The target is a TonB family protein from Burkholderiales, and the binder is a nanobody, a small single-domain antibody.

Target sequence: MAVESTPSASPAPSNAASATATTSATSSATLVSASAPSGPPGPPAPRIELPSASARYLNNPPPRYPPLSRRLGEQGKVVLRVRIEVDGTASQAEIHTSSGYARLDQTALQTVLTWRYVPGTRNGVPEAMWFNIPINFVLE

Starting binder sequence: QVQLVESGGGLVQVGGSLRLSCVVSGSDISYKSIGWYRQAPGKRREMVADIYANGRTNYAGSVKGRFTISRDNAKKTSYLQMNNVKPEDTGVYYCRLSSPNDYWGQGTQVTVSS

Computed backbone of the complex, before any changes:
Amino acid sequence: MAVESTPSASPAPSNAASATATTSATSSATLVSASAPSGPPGPPAPRIELPSASARYLNNPPPRYPPLSRRLGEQGKVVLRVRIEVDGTASQAEIHTSSGYARLDQTALQTVLTWRYVPGTRNGVPEAMWFNIPINFVLE
Amino acid sequence: QVQLVESGGGLVQVGGSLRLSCVVSGSDISYKSIGWYRQAPGKRREMVADIYANGRTNYAGSVKGRFTISRDNAKKTSYLQMNNVKPEDTGVYYCRLSSPNDYWGQGTQVTVSS
Repeated sequence: MAVESTPSASPAPSNAASATATTSATSSATLVSASAPSGPPGPPAPRIELPSASARYLNNPPPRYPPLSRRLGEQGKVVLRVRIEVDGTASQAEIHTSSGYARLDQTALQTVLTWRYVPGTRNGVPEAMWFNIPINFVLE
Repeated sequence: QVQLVESGGGLVQVGGSLRLSCVVSGSDISYKSIGWYRQAPGKRREMVADIYANGRTNYAGSVKGRFTISRDNAKKTSYLQMNNVKPEDTGVYYCRLSSPNDYWGQGTQVTVSS
């Protein structure tokens, strides 16, 4: 009988097991439908455009899959809450919803703080905003 | 509970130096922005310096080149090094931790004497 069937099938920590960063805005502005509610108008709602991390010229690489997490088969989705300043940088971040694994959460936090962003706007004027960023760590 | 405690205030002569500290308890600060503010009698509280989680700093024009903000995440502490102080630097200095709520310390008095 073979003593071992196979060593771990993912021995190589690599960028190829990329955290699939879902950086598209599944944000509150996307969830605020452009189909207006039919009720009587209250005060005019401000036009809010959320920050974005997805434009190609920003060159935001996805988080690197931590090698130990890959070896241990750790997967999950983390939602980060990131403060995006008017200069397009992140001033702070926090875990909104944990992946269930601190190592995945930490690599996501570190990564989004290095990213560049298109700042959000309020009525066309850039303004610092909180922005939710889902990051999904999946082993393929 | 998150608590911020400032220290290091006191009397300092014009042109002198003073270092303030802000110790945070009840929260990890590694991914958070920390700010220093001041309030002189009869004036509004004003921003003095911010330090972002990524280490970028921002200063009020009145203190730029004289004050330096720094942080030690392992000690959960921010420092404000005040050099070449002027009489207008007199006031109560507060540290602030934001995200998601604003947290403020109780403040430390700095008095610049001529």

Residues are numbered sequentially along each chain as shown. Nothing here was tested at the bench: the structures and every effect on binding are a model's predictions.

## Pro100Phe

Pro100 sat in CDR3, the third of the nanobody's variable loops. The model could not place the starting binder reliably on the target, so no contacts can be assigned to this proline. The change put a large aromatic ring in its place.

Judged against the starting sequence, the Pro100Phe variant's predicted hold on the target was firmer. Phe100 packed against the target's Arg81 and Trp130, and its backbone hydrogen-bonded to the target's Glu94. A likely reason is that the flat, greasy ring suited Trp130 in a way proline could not. Phe100 was carried forward into the parent sequence.

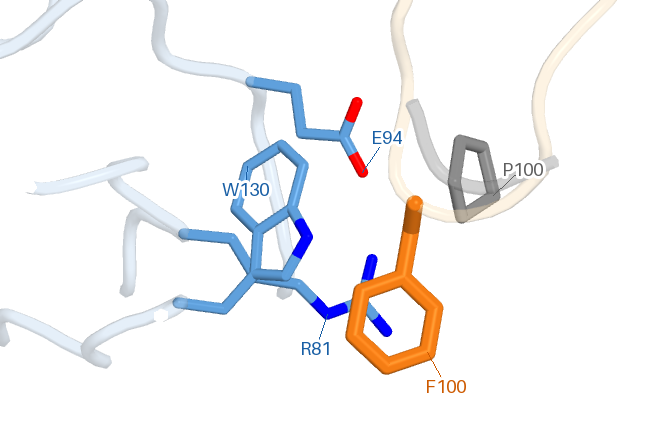
Close-up of Pro100Phe, with the old side chain in gray, the new one in orange and the target's Arg81, Glu94 and Trp130 in blue. Only one of the repeated predictions is pictured each time, with dashes for its possible hydrogen bonds; the text goes by what most predictions agree on, which may be fewer bonds.

## Arg56Tyr + Phe100Tyr

This variant changed two loops at once. In CDR2, the binder's Arg56 formed a salt bridge with the target's Asp87 and a hydrogen bond with Thr89. In CDR3, Phe100 made the contacts with Arg81, Trp130 and Glu94 described above. Both became tyrosine.

In the double variant, predicted recognition of the target was far poorer than in the parent sequence. The model no longer gave a dependable placement, so there were no new contacts to read. Tyrosine carries no positive charge to pair with Asp87, which may have contributed, but the two changes could not be separated here. The parent sequence stayed as it was.

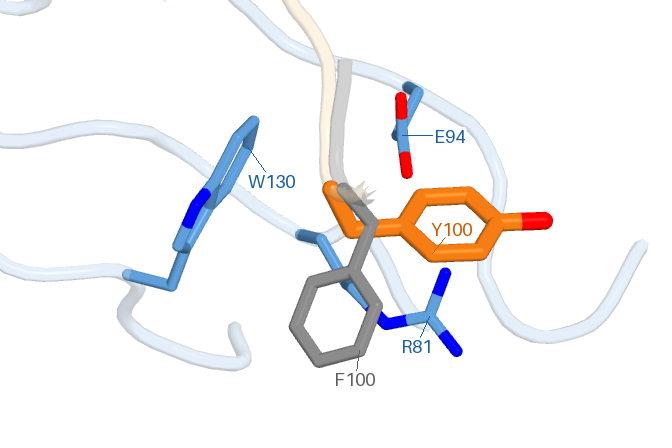
Close-up of Phe100Tyr, with the variant laid onto the earlier design's pose and the target's Arg81, Glu94 and Trp130 drawn.

## Ser33Phe + Phe100Arg

Ser33, in CDR1, made only slight contact with the target's Ser91 and Gln92. Phe100 still packed on Arg81 and Trp130. Here the small serine became a bulky phenylalanine, while the phenylalanine in CDR3 became a charged arginine.

Should both changes be made, recognition of the target was predicted to deteriorate sharply. The binding pose was again too uncertain to interpret. One plausible factor is that arginine gave up the aromatic ring and brought a positive charge to a site that already held the target's Arg81. The added bulk at position 33 may also have mattered. Neither change was kept.

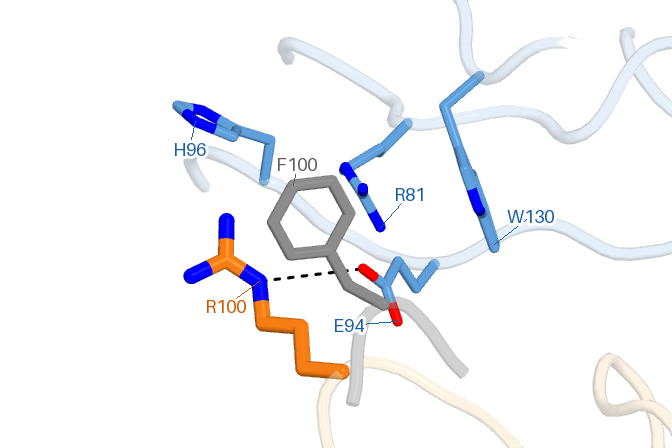
Close-up of Phe100Arg, with the target's Arg81, Glu94, His96 and Trp130 drawn.

## Asn54Gly + Asn101Asp

Asn54 lay in CDR2 and only grazed the target's Ala90. Asn101, in CDR3, had no lasting contact with the target. The first lost its side chain and the second gained a negative charge.

Against the parent sequence, Asn54Gly + Asn101Asp likely lost on binding. The model offered no trustworthy pose for the variant, and the slight contacts made by the original residues do not explain the result. The parent sequence was unchanged.

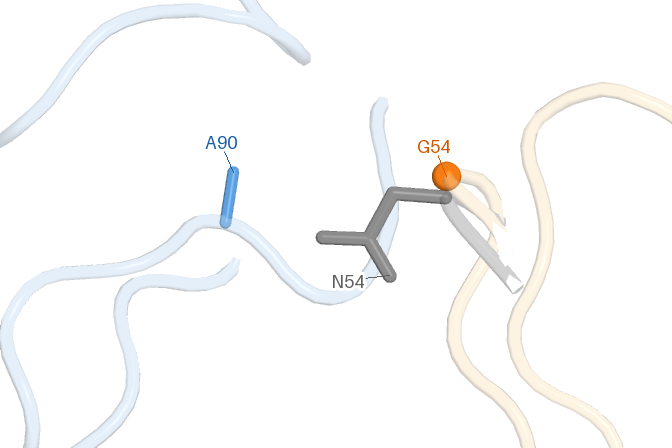
Close-up of Asn54Gly, with the target's Ala90 drawn.

## Tyr52Arg + Arg56Glu

Both positions were in CDR2. Tyr52 packed against the target's Glu85 and Ser91, while Arg56 held its salt bridge with Asp87 and its hydrogen bond with Thr89. The variant replaced the tyrosine with arginine and turned the charge at position 56 from positive to negative.

Once both changes were introduced, the interaction between binder and target was predicted to weaken. No reliable contacts could be assigned afterward. Glu56 would probably repel Asp87 where Arg56 had attracted it, though the share owed to Tyr52Arg is unknown. Both original residues remained.

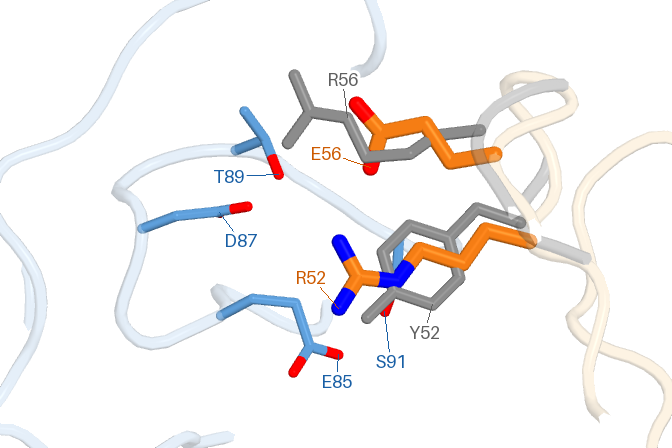
Close-up of Tyr52Arg + Arg56Glu, with the target's Glu85, Asp87, Thr89 and Ser91 drawn.

## Tyr31Phe + Asn54Ala

Tyr31, in CDR1, paired backbone to backbone with the target's Ala93. Its side chain hydrogen-bonded to Gln106 and Gln110 and packed on a helical surface made of Gln106, Leu109, Gln110 and Leu113. Asn54 still only brushed Ala90. The first change removed a hydroxyl group, and the second shortened a polar side chain.

With both changes engineered in, the target was expected to find the binder a tighter partner. Phe31 kept the backbone pairing and the full packing surface but lost the two side-chain hydrogen bonds. Ala54 had no steady contact. The ring's packing may therefore matter more than the hydroxyl, although the gain cannot be credited to either change alone. Phe31 and Ala54 joined the parent sequence.

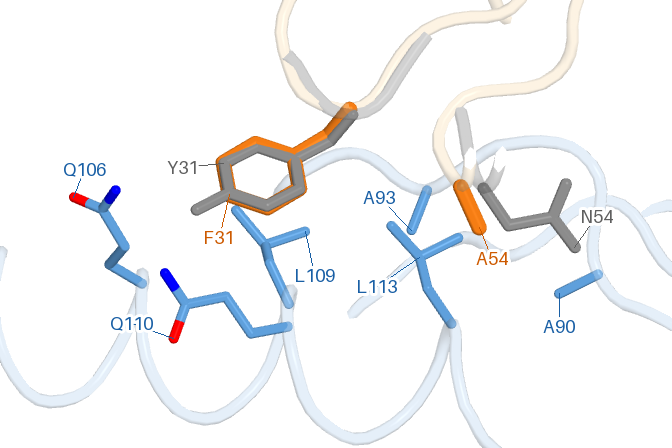
Close-up of Tyr31Phe + Asn54Ala, with the target's Ala90, Ala93, Gln106, Leu109, Gln110 and Leu113 drawn.

## Phe100Tyr

This change returned to CDR3, this time alone. Phe100 packed on the target's Arg81 and Trp130, and its backbone hydrogen-bonded to Glu94. Tyrosine kept the aromatic ring and added a hydroxyl group.

Judged against the parent sequence, the Phe100Tyr variant's predicted hold on the target was about the same, neither clearly firmer nor clearly looser. Tyr100 still packed on Arg81 and Trp130, but the backbone hydrogen bond to Glu94 was absent. The preserved aromatic packing probably accounts for the near tie. It also suggests that Tyr100 was not the main problem in the earlier pairing with Arg56Tyr, although the parent sequence had changed since then. Phe100 was retained.

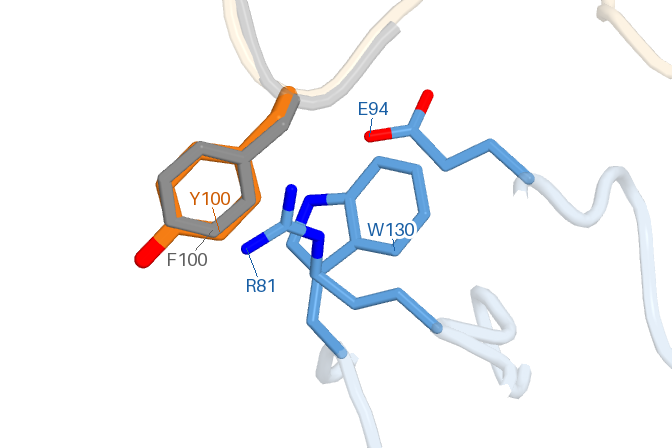
Close-up of Phe100Tyr, with the target's Arg81, Glu94 and Trp130 drawn.

## Phe31Thr + Ser99Met

Phe31 packed on the target's helix and paired with Ala93 through its backbone. Ser99, in CDR3, hydrogen-bonded to Glu94. The variant exchanged the aromatic ring for a small polar side chain, and the small polar serine for a longer, greasy methionine.

In this variant, predicted recognition of the target was far poorer than in the parent sequence, and the pose could not be trusted. Threonine is too small to replace the ring's packing, and methionine's side chain cannot readily replace serine's hydrogen bond. Either loss could have contributed, and the pair does not show which weighed more. Phe31 and Ser99 stayed.

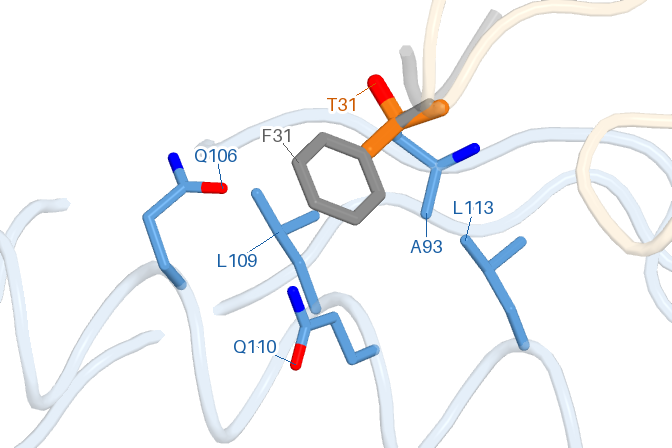
Close-up of Phe31Thr, with the target's Ala93, Gln106, Leu109, Gln110 and Leu113 drawn.

## Arg56His

Arg56 was tested alone in this variant. In the parent sequence it formed a salt bridge with the target's Asp87. Histidine is shorter and is often uncharged near neutral pH.

Should Arg56His be made, recognition of the target was predicted to deteriorate. His56 made only marginal contact with Asp87, and the salt bridge was gone. The loss of a dependable positive charge is the likely reason. Arg56 remained in place.

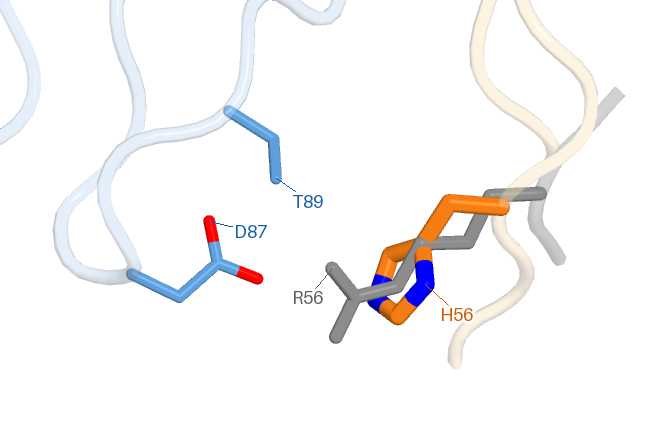
Close-up of Arg56His, with the target's Asp87 and Thr89 drawn.

## Ser99Asp

Ser99 hydrogen-bonded to the target's Glu94 from CDR3. Aspartate is only a little larger than serine but carries a negative charge.

Against the parent sequence, Ser99Asp likely lost on binding. The new side chain sat close to Glu94, which is also negative, and the hydrogen bond disappeared. Repulsion between like charges is the probable cause. Ser99 was kept.

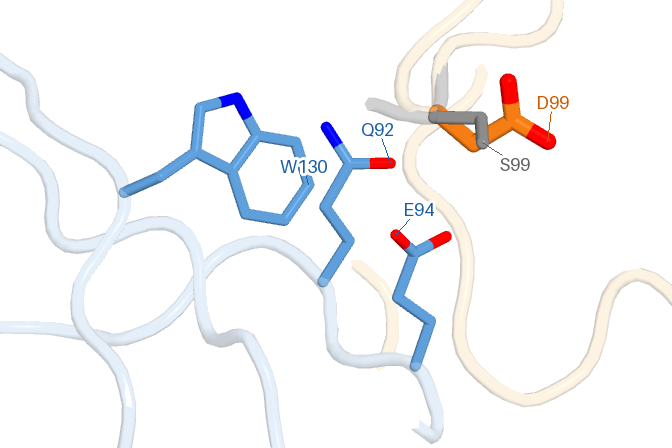
Close-up of Ser99Asp, with the target's Gln92, Glu94 and Trp130 drawn.

## Ser33Ala + Ser98Gly

In this parent sequence, Ser33 in CDR1 packed on the target's Gln92, and Ser98 in CDR3 made a slight contact with the same residue. Both changes trimmed a small polar side chain.

Once both were introduced, the interaction between binder and target was predicted to strengthen greatly. Ala33 still packed on Gln92 and also gained a backbone hydrogen bond to it. Gly98 touched Gln92 as lightly as before. Elsewhere, the binder's Lys32 formed a salt bridge with Glu94. Smaller side chains may have allowed a closer fit around Gln92, but the two changes were not tested separately. Ala33 and Gly98 were carried forward.

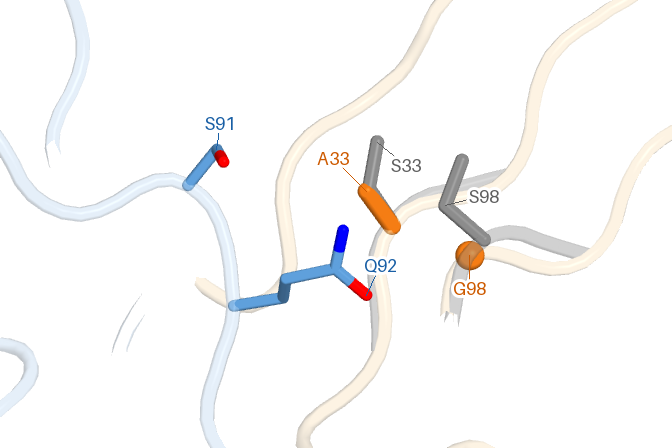
Close-up of Ser33Ala + Ser98Gly, with the target's Ser91 and Gln92 drawn.

## Lys32Ser

Lys32, in CDR1, now formed that salt bridge with the target's Glu94. Serine is much shorter and has no charge, so the change would remove the interaction.

With Lys32Ser engineered in, the target was expected to find the binder a tighter partner. Ser32 made only a faint contact with Gln92, and the salt bridge was lost. The listed contacts do not explain the improvement; they show only that this salt bridge was not essential to the prediction. Ser32 entered the parent sequence.

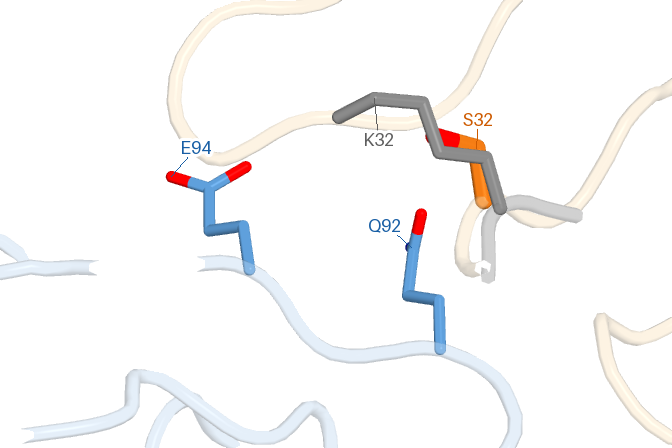
Close-up of Lys32Ser, with the target's Gln92 and Glu94 drawn.

## Phe31Trp + Gly98Tyr

Phe31 held its place against the helix residues Gln106, Leu109, Gln110 and Leu113, with its backbone paired to Ala93. Gly98 lightly touched Gln92. Both positions received larger aromatic side chains.

Judged against the parent sequence, the double variant's predicted hold on the target was much looser. The model did not settle on a dependable pose. Extra bulk at two close-fitting positions may have been hard to accommodate, but the result does not say which position was responsible. Phe31 and Gly98 stayed.

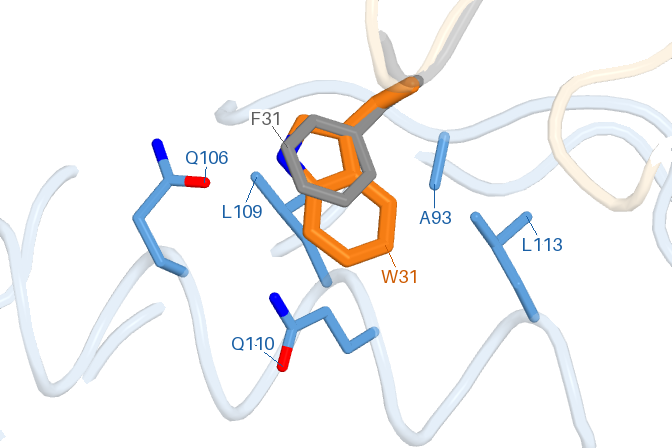
Close-up of Phe31Trp, with the variant laid onto the earlier design's pose and the target's Ala93, Gln106, Leu109, Gln110 and Leu113 drawn.

## Phe31Trp + Tyr52His

Tryptophan appeared again at position 31, now with a change in CDR2. Phe31 had the same helix packing and backbone pairing as before, and Tyr52 packed on the target's Glu85 and Ser91. Histidine offered a smaller, more polar ring at position 52.

In this variant, predicted recognition of the target was far poorer than in the parent sequence, again without a reliable pose. Tryptophan's greater size is a possible reason, since it was common to both failed pairs, but it was never isolated from a partner. The parent sequence did not change.

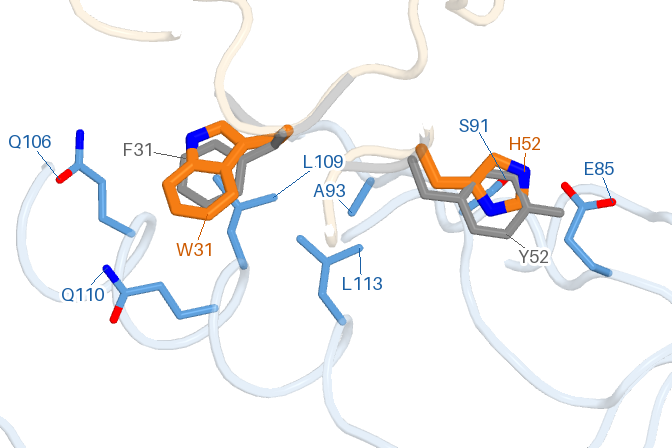
Close-up of Phe31Trp + Tyr52His, with the target's Glu85, Ser91, Ala93, Gln106, Leu109, Gln110 and Leu113 drawn.

## Tyr52Arg + Phe100Tyr

Tyr52 packed on Glu85 and Ser91, while Phe100 packed on Arg81 and Trp130 and hydrogen-bonded to Glu94 through its backbone. The variant lost the aromatic ring at position 52 but kept one at position 100.

Should both changes be made, recognition of the target was predicted to deteriorate sharply. No pose was secure enough to supply new contacts. Phe100Tyr had been nearly neutral alone in an earlier parent sequence, so suspicion falls on the loss of Tyr52's ring, though a combined effect remains possible. Both original residues were retained.

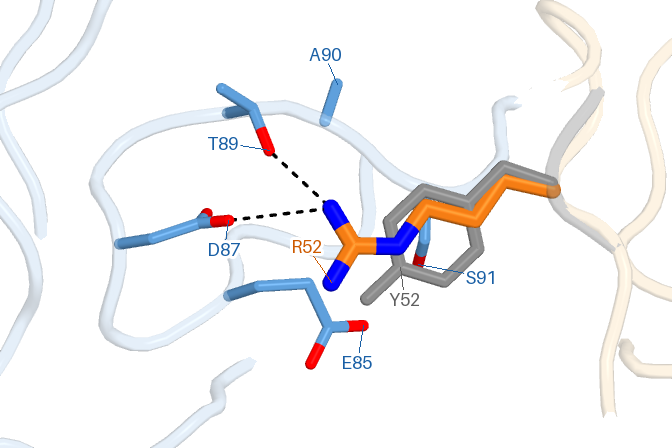
Close-up of Tyr52Arg, with the target's Glu85, Asp87, Thr89, Ala90 and Ser91 drawn.

## Phe31His

This variant changed position 31 alone. Phe31 packed across Gln106, Leu109, Gln110 and Leu113 and paired with Ala93 through its backbone. Histidine is also aromatic, but it is smaller and more polar.

Against the parent sequence, Phe31His likely lost on binding. The backbone pairing survived, but His31 packed only on Leu109 and Leu113. The reduced packing, together with a polar ring against two leucines, probably explains the loss. Phe31 remained.

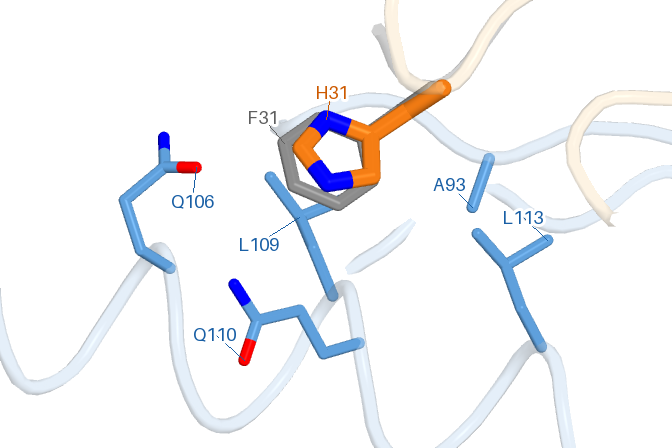
Close-up of Phe31His, with the target's Ala93, Gln106, Leu109, Gln110 and Leu113 drawn.

## Gly98Pro

Gly98 made light contact with the target's Gln92 and sat beside two CDR3 residues, Ser99 and Phe100, that both hydrogen-bonded to Glu94. The change replaced the most flexible amino acid with the most rigid.

Once Gly98Pro was introduced, the interaction between binder and target was predicted to weaken. Pro98 gained a backbone hydrogen bond to Gln92, but the hydrogen bonds from Ser99 and Phe100 to Glu94 were both lost. Proline's stiffness may have kept the loop from making all these contacts together. Gly98 was kept.

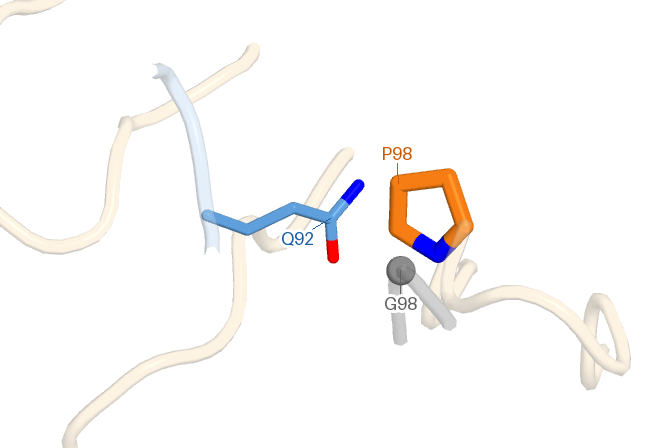
Close-up of Gly98Pro, with the target's Gln92 drawn.

## Phe100Gln

Phe100 packed on Arg81 and Trp130, with a backbone hydrogen bond to Glu94. Glutamine is a flexible polar residue with no ring.

With Phe100Gln engineered in, the target was expected to find the binder a far looser partner. Gln100 still packed on Arg81 and kept the backbone hydrogen bond, but contact with Trp130 disappeared, as did Ser99's hydrogen bond to Glu94. Losing the aromatic partner for Trp130 is the likeliest reason. Phe100 stayed in the parent sequence.

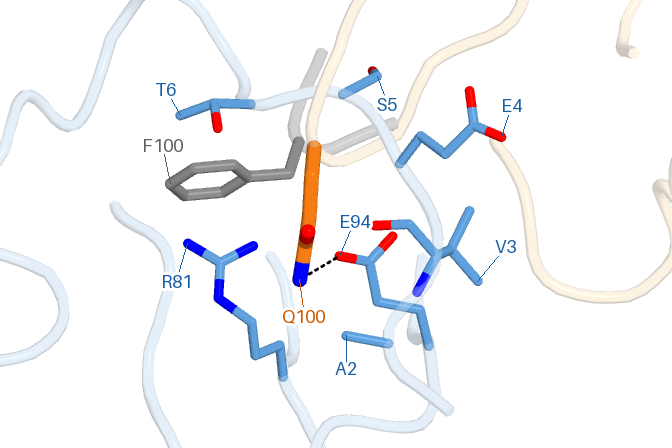
Close-up of Phe100Gln, with the old binder laid onto the new pose and the target's Ala2, Val3, Glu4, Ser5, Thr6, Arg81 and Glu94 drawn.

## The best design and what this target wants

The best design was the parent sequence after Lys32Ser. It combined Tyr31Phe, Lys32Ser, Ser33Ala, Asn54Ala, Ser98Gly and Pro100Phe, and was predicted to bind far better than the starting sequence.

Final binder sequence: QVQLVESGGGLVQVGGSLRLSCVVSGSDISFSAIGWYRQAPGKRREMVADIYAAGRTNYAGSVKGRFTISRDNAKKTSYLQMNNVKPEDTGVYYCRLGSFNDYWGQGTQVTVSS

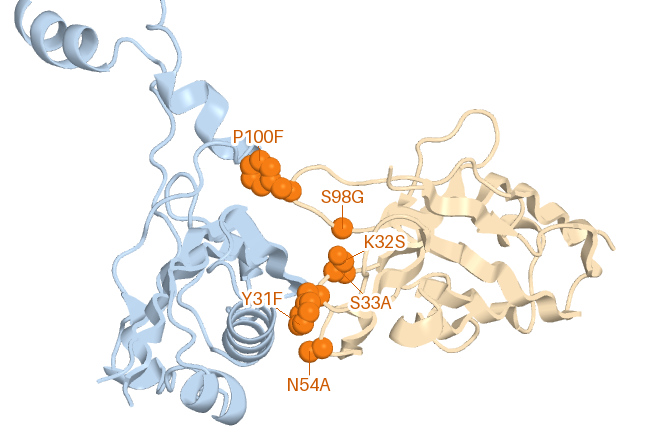
The whole final complex, with the target in pale blue, the binder in pale orange and the side chains that differ from the start shown as orange spheres.

The predictions favored an aromatic residue at binder position 100, facing the target's Arg81 and Trp130. Phenylalanine and tyrosine were nearly equal there, while glutamine alone was much worse. At position 31, they favored phenylalanine against the helix around Leu109 and Leu113. Histidine alone was worse, and threonine and tryptophan appeared only in poor pairs.

In CDR2, position 56 called for arginine opposite Asp87: histidine alone weakened the prediction, and tyrosine and glutamate fared badly in pairs. Tyrosine at position 52 looked worth keeping for its packing on Glu85 and Ser91, though its replacements were never tested alone. Ala53, which was never changed, paired through its backbone with Ser91 and packed on Leu113 in the final model.

Around Gln92 and Glu94, the predictions favored small residues. Alanine at 33 and glycine at 98 arrived together in a large predicted gain, so their separate shares are unknown, but proline at 98 was worse on its own. Serine at 99 suited Glu94, while a negative charge there did not. Serine was also preferred to lysine at 32, for reasons the contacts leave open.

Overall, the predictions favor aromatic packing at 31, 52 and 100, a positive charge at 56, and compact residues at 33, 98 and 99. They advise against placing negative charge near Asp87 or Glu94, giving up the ring at 100, or stiffening the loop at 98.